Q: The target is an ABM domain-containing protein from Colletotrichum.

Target sequence: MATVFQVTVHVHPRDVSRFLEASEPTIEKMKRESELMYFEMYQMHDSPGTIIWIEKWSEPVDWILKHQMTKDYYNDYFDATEPFYIKPRELKILSPLGPRYAYQKS

Starting nanobody, numbered sequentially like the target: EVQLVESGGGLVQAGGSLRLSCAASGSTSSIIYVGWYRQAPGKQRVVVASIFLEVFRRYSNSVKGRFTISRDNAKNTVYLQMNSLKPEDTAVYYCWLQDEDTNYYWGQGTQVTVSS

Predicted structure:
């Protein structure tokens, strides 16, 4: 069962580039995990300091909490990025509805 | 619907210690984040410490090594142990919680005053 995390962070607009740079080492480590199926980061159109990303994992949420979220490199991520936050990060846990409701052009 | 009640604030001399408690009551969904923010007079509310998914304990640089966040799941209570307090730690401390349904809850705050 696949799981989608939608994460929202809020940084000062002047800090966006530094926040993204601070995020890169952890993003590269996540991309090496065989269970990560999709990752993309977005900037909110009318709020430049609001960054949203999607992580799609091939495993159920309980697996992610026990096996993925226990990896030490998340501490490096939080050390590097939390100084930029101007309010709490937000996490939404979503379920894919199946291939009838998904499309990606190759 | 979650209600957060902070306690344990007060007046303390510099170098002293306080332990803040935040009791959560009401219907409980799985908790994603719990944490503490503080707001000094005339300043914005800023993060002090947090626990993400019971795995990651995080601290602001100004409190690392002095403050410890912990959670007692049986009592549905989160704590902030504040040691080696400084006058610049004077603020209203707010408990904060996010559940899996993306609901955010704030306590009413508890005053901490550190005298020199």
């Amino acid at each position: 069962m696949a799981t989608v995390f939608q994460v929202t962070v809020h940084v000062h607009p002047r800090d966006v580039s530094r926040f993204l740079e601070a995020s890169e080492p952890t993003i590269e480590k996540m991309k090496r995990e065989s269970e990560l199926m999709y990752f993309e980061m977005y900037q909110m159109h009318d709020s430049p300091g609001t960054i949203i990303w999607i992580e799609k994992w091939s495993e159920p949420v309980d697996w992610i909490l026990k096996h993925q979220m226990t990896k030490d490199y998340y501490n490096d991520y939080f050390d590097a990025t939390e100084p930029f936050y101007i309010k709490p990060r937000e996490l939404k846990i979503l379920s894919p509805l199946g291939p009838r409701y998904a499309y990606q052009k190759s | 619907e979650v209600q957060l009640v902070e306690s344990g604030g007060g007046l303390v001399q510099a170098g002293g210690s306080l332990r803040l408690s935040c009791a959560a009551s009401g219907s409980t969904s799985s908790i994603i984040y719990v944490g503490w923010y503080r707001q000094a007079p005339g300043k914005q509310r800023v993060v002090v410490a947090s626990i993400f998914l019971e795995v990651f304990r995080r601290y602001s640089n100004s409190v690392k090594g002095r403050f410890t966040i912990s959670r007692d799941n049986a009592k549905n209570t989160v704590y902030l142990q504040m040691n080696s307090l400084k006058p610049e730690d004077t603020a209203v401390y707010y408990c904060w919680l996010q559940d899996e349904d993306t609901n955010y809850y704030w306590g009413q705050g508890t005053q901490v005053t550190v005298s020199s």

A: All structures and binding effects here are computed estimates that only experiments could confirm.

Q: What happens with R to S at position 58 in the binder's CDR2 and Y to G at position 104 in CDR3?

A: Predicted affinity falls, so the start remains the incumbent. Binder R58 packs on target F78 and forms salt bridges with D79 and E82, while binder Y104 rests on target E90. Smaller side chains probably forfeit these contacts, but the variant's pose is too uncertain to tell.

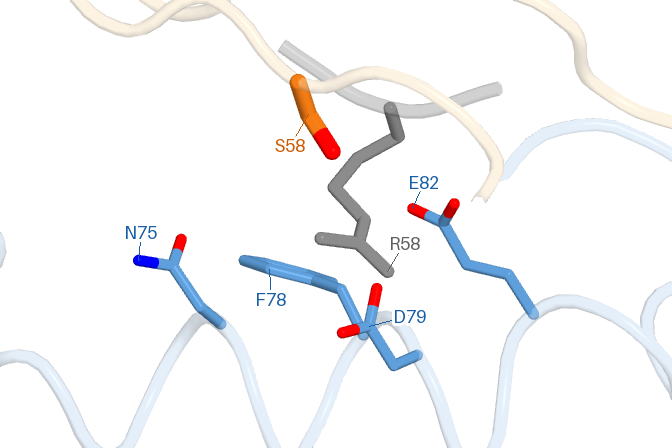
R to S at binder position 58 near target F78, D79 and E82, with the old side chain gray, the new orange and target residues blue. These views use one predicted model apiece and draw its polar contacts as dashes; some don't hold up in repeat predictions, and the text doesn't count them.

Q: What about F to V at position 56 in CDR2, with T to S at 102 and Y to M at 104 in CDR3?

A: Predicted affinity holds about level, and the incumbent stays. The pose shifts, and binder position 56 trades the target's helical Y74 and F78 for loop residue M69. Binder S102 keeps target K92, and binder M104 meets target P88 and E90. Binder R58 loses both salt bridges, suggesting they are dispensable.

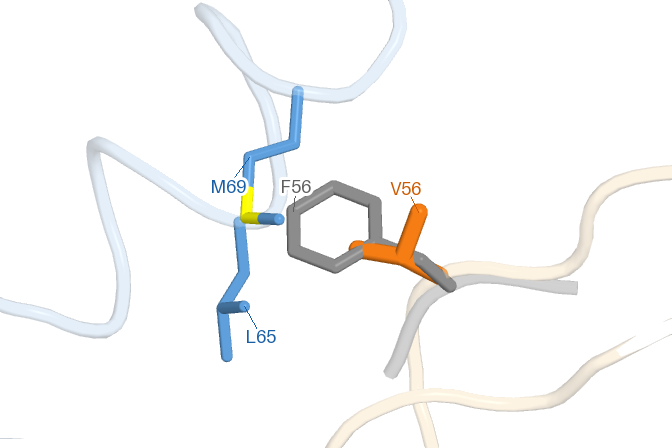
F to V at position 56 near target L65 and M69, with the old binder laid onto the new pose.

Q: And I to V at position 32 in CDR1, L to I at 53 in CDR2 and F to V at 56?

A: Again predicted affinity barely moves, so nothing carries forward. Binder V32 and I53, still aliphatic, keep their respective contacts with target L91 and L65. Binder V56 meets target M69. New hydrogen bonds to the target backbone at P88 and R89 may offset the lost salt bridges.

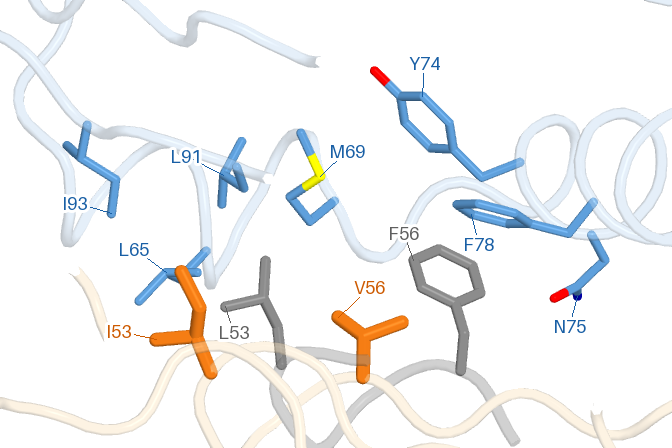
F to V at position 56 and L to I at 53, near target L65, M69 and F78.

Q: Suppose CDR2 takes F to W at position 52, L to K at 53 and F to R at 56?

A: Predicted affinity falls, and the swaps are dropped. The original residues cover the target's largely nonpolar L65, M69, Y74, F78 and L91. Added bulk and charge may suit that surface poorly, though no reliable pose emerges.

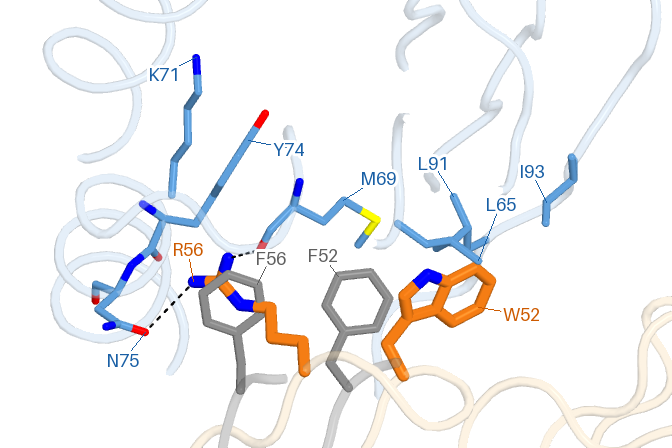
F to R at position 56 and F to W at 52, near target M69, Y74 and L91.

Q: How about F to L at position 52 and V to I at 55, both in CDR2?

A: Predicted affinity rises, making this the incumbent. Binder L52 keeps target M69 and L91 and adds L65. Where valine only grazed the target, binder I55 packs against helical L65 and K66. A flexible leucine and a slightly larger isoleucine plausibly fit better, though their shares cannot be separated.

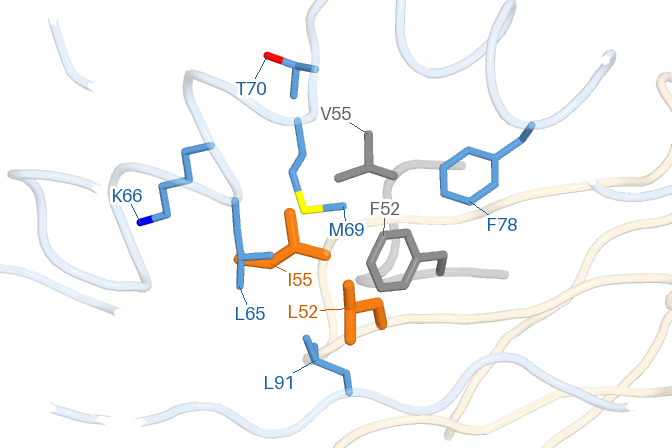
F to L at position 52 and V to I at 55, near target L65, K66, M69 and L91.

Q: What of Y to I at position 33 in CDR1, with L to F at 52?

A: The pair makes predicted affinity fall and is discarded. Binder Y33 packs and hydrogen-bonds with target R89, whereas isoleucine lacks the hydroxyl and hardly reaches it. Binder F52 adds target F5, but the binder's framework K64 loses its salt bridge to target D79. Either swap could be responsible.

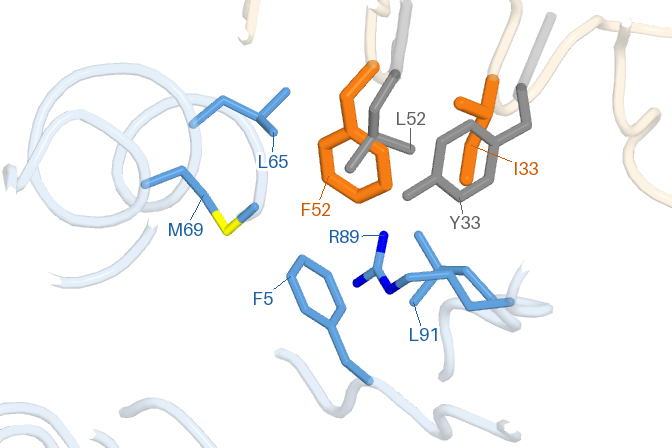
L to F at position 52 and Y to I at 33, near target F5, R89 and L91.

Q: What comes of F to T at position 56 and Y to N at 104?

A: Predicted affinity rises sharply, and both swaps enter the incumbent. In a shifted pose, binder T56 leaves target F78, keeps M69 and hydrogen-bonds to the L65 backbone. Binder N104 retains only target P88. Binder R58 gives up its salt bridges and bonds to the target's M69 backbone, while binder Q98 in CDR3 gains the R89 backbone. Together, the smaller residues may allow this new seating.

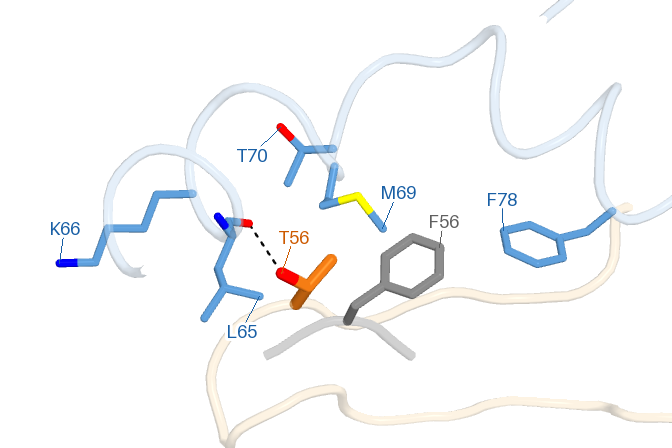
F to T at position 56, near target L65, M69 and F78.

Q: And R to H at position 58, Q to Y at 98 and N to S at 104?

A: Predicted affinity falls, leaving the incumbent in place. Binder H58 keeps target M69 and F78 but loses Y74 and the N75 hydrogen bond. Binder Q98's amide bonds to the target backbone at both R89 and L91, whereas tyrosine keeps only the L91 bond. The shorter binder S104 lets go of target P88.

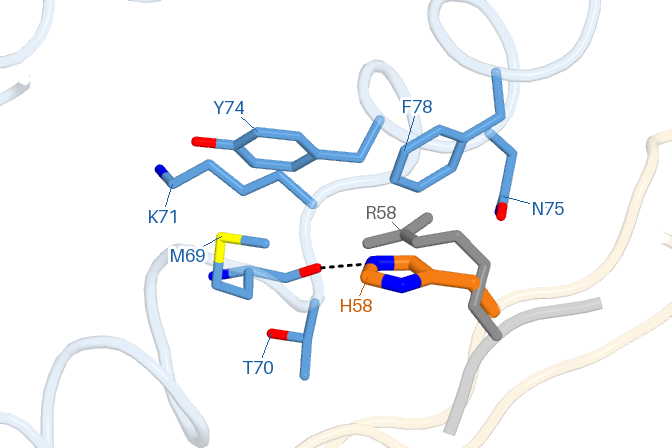
R to H at position 58, near target M69, Y74, N75 and F78.

Q: What do L to N at position 52 and Y to T at 59, also in CDR2, do?

A: Predicted affinity falls here, so neither is kept. Binder L52 packs on target L65 and L91, which asparagine only brushes, probably being too polar for this patch. Binder position 59 loses just a faint contact with target N75.

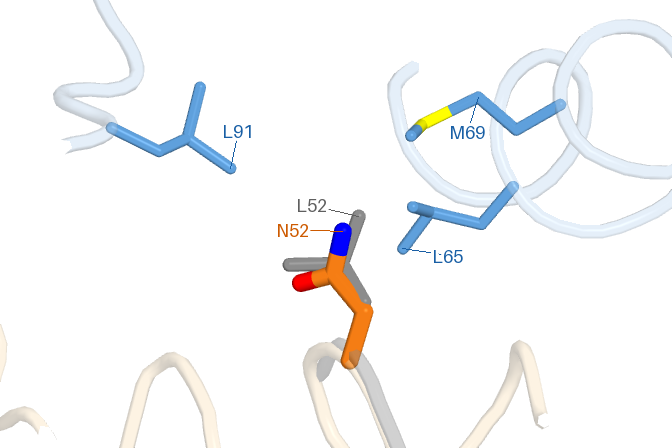
L to N at position 52, near target L65, M69 and L91.

Q: How does R to Y at position 58 fare with Q to E at 98?

A: Predicted affinity falls steeply, and the incumbent stands. Binder Y58 packs on target N75 and F78 without arginine's hydrogen bonds. Binder E98 loses the target's R89 backbone, perhaps because glutamate lacks glutamine's hydrogen-bond donor.

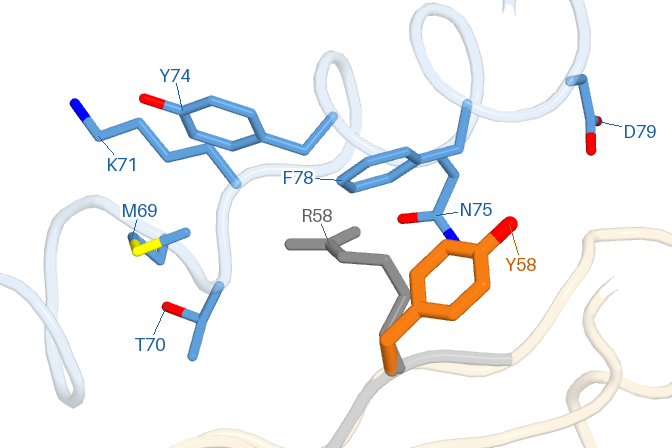
R to Y at position 58, near target M69, N75 and F78.

Q: What if R to Y at position 58 comes with T to V at 56 and D to Q at 101 in CDR3?

A: Predicted affinity is essentially unchanged, and the incumbent stays. Binder V56 replaces a hydrogen bond with packing on target L65, and binder Y58 now bonds to target D79. Binder position 101 loses a marginal contact with target K92. Since tyrosine is tolerated here, glutamate at 98 is the likelier cause of the previous fall.

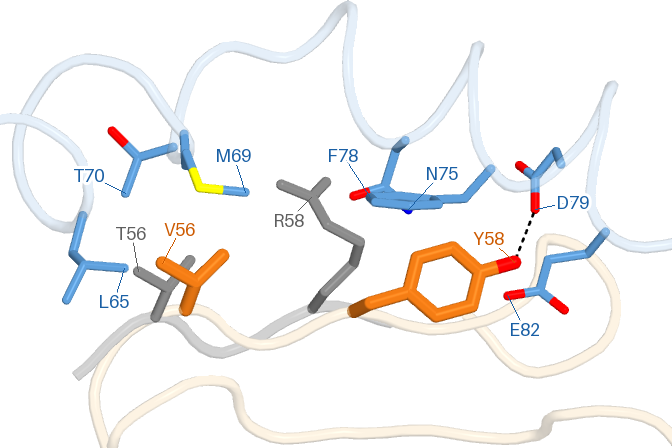
R to Y at position 58 and T to V at 56, near target L65, M69, F78 and D79.

Q: What follows from L to M at position 52, I to R at 55 and Q to H at 98?

A: A large fall in predicted affinity rules them out. Binder M52 exchanges target L65 and L91 for M69. Binder R55 loses target K66, whose like charge may repel it. Binder H98 rests on target E90 with neither backbone bond.

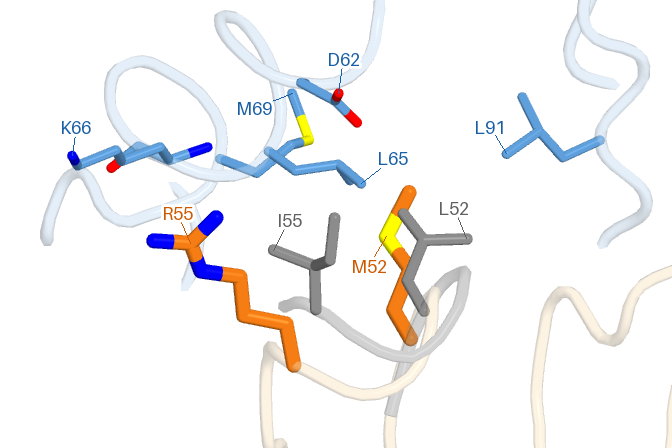
L to M at position 52 and I to R at 55, near target L65, K66 and M69.

Q: And L to W at position 52, L to F at 53 and N to T at 104?

A: Predicted affinity falls a long way, so these are dropped. Binder W52 gains target M69 and R89 but loses L65. Binder F53 adds target L91 to L65 and I93, while binder T104 scarcely reaches target P88. The rings touch more residues but may fit less well.

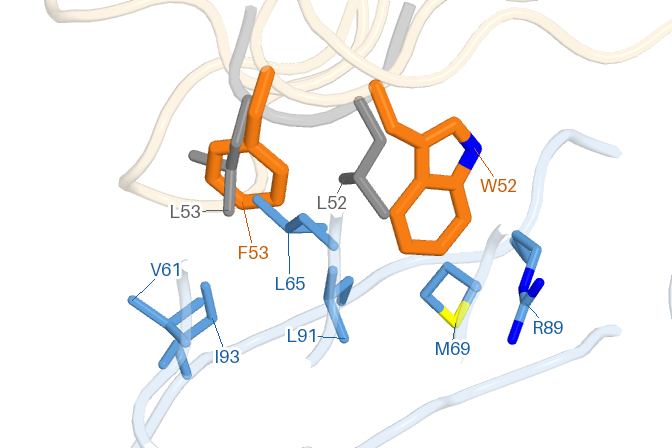
L to W at position 52 and L to F at 53, near target L65, L91 and I93.

Q: What about L to Y at position 53, I to F at 55 and D to L at 101?

A: Predicted affinity falls, and the incumbent holds. Both rings keep their predecessors' partners among target L65, K66 and I93, while binder L101 makes no lasting contact. Binder T56 loses target M69 and binder N104 loses target P88, hinting that the bulk disturbs other contacts.

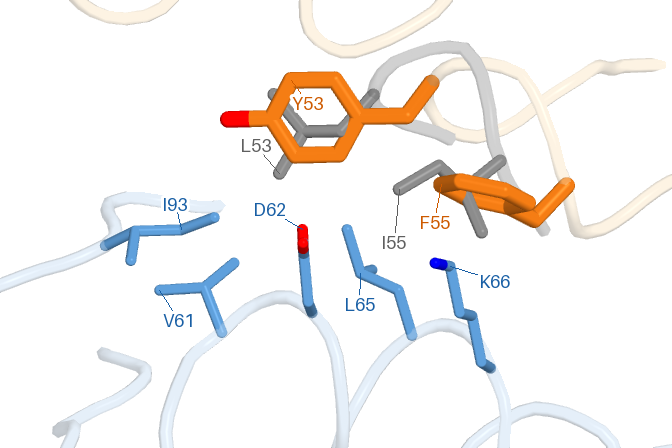
L to Y at position 53 and I to F at 55, near target L65, K66 and I93.

Q: How do Q to M at position 98 and N to E at 104 fare?

A: Predicted affinity falls heavily, and both are discarded. Binder M98 packs on target E90, but its nonpolar side chain cannot replace glutamine's backbone bonds. Binder E104 keeps target P88, though its charge near acidic E90 may be unfavorable.

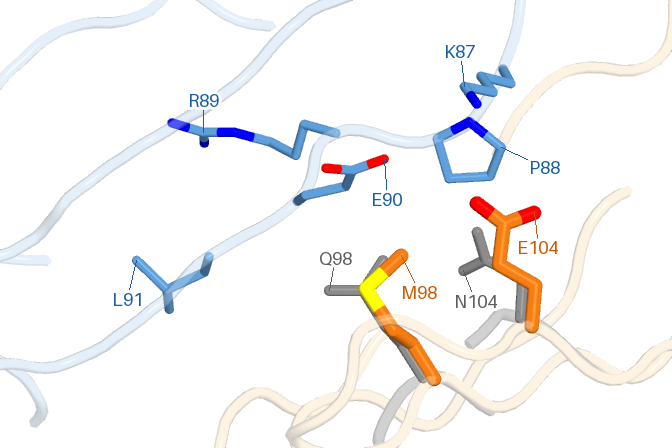
Q to M at position 98 and N to E at 104, near target P88, R89, E90 and L91.

Q: And I to L at position 32, with E to R at 100 and T to N at 102 in CDR3?

A: Predicted affinity rises, and this becomes the incumbent. Binder L32 still packs on target L91. Where glutamate only grazed target K92, binder R100 bonds to it through its own backbone, so charge need not be the reason. Binder N102 keeps target E90 and trades K92 packing for a bond to the L91 backbone. These bonds along the target strand may explain the gain, but no swap is isolated.

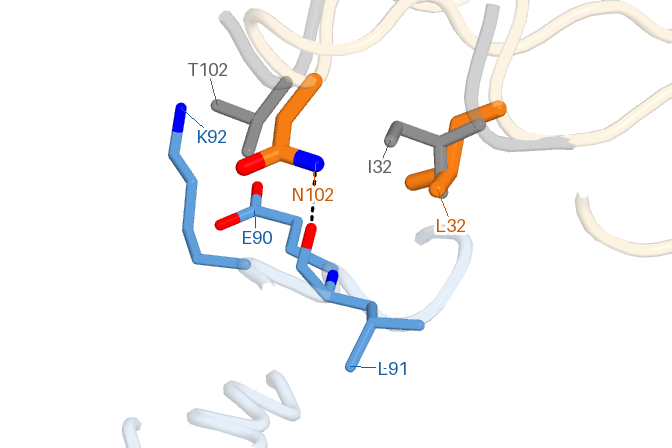
T to N at position 102 and I to L at 32, near target E90, L91 and K92.

Q: Which design is best overall?

A: That last variant, whose predicted affinity is far above the start's and whose modelled interface is confident.

Its sequence: EVQLVESGGGLVQAGGSLRLSCAASGSTSSILYVGWYRQAPGKQRVVVASILLEITRRYSNSVKGRFTISRDNAKNTVYLQMNSLKPEDTAVYYCWLQDRDNNNYWGQGTQVTVSS

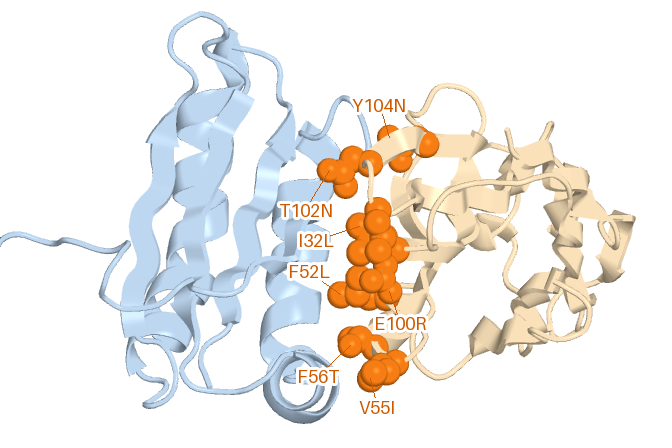
The final complex, with the target pale blue, the binder pale orange and side chains differing from the start as orange spheres.

Q: What does this target want from a binder?

A: The predictions favor moderate aliphatic side chains over target L65, M69 and L91, with leucine at binder positions 32, 52 and 53 and isoleucine at 55. Beside them, they favor a small residue such as threonine at binder 56 and arginine at 58, against target Y74, N75 and F78, although valine and tyrosine are tolerated together.

Along target P88 to K92, they favor hydrogen bonds from binder Q98, N102 and the R100 backbone, with binder W96, N104 and W106 against the proline.

They disfavor variants that replace binder Q98 or L52, or put rings or positive charges at 53 and 55, while the starting salt bridges from binder R58 appear expendable. Because the swaps always come in groups, each preference remains an inference.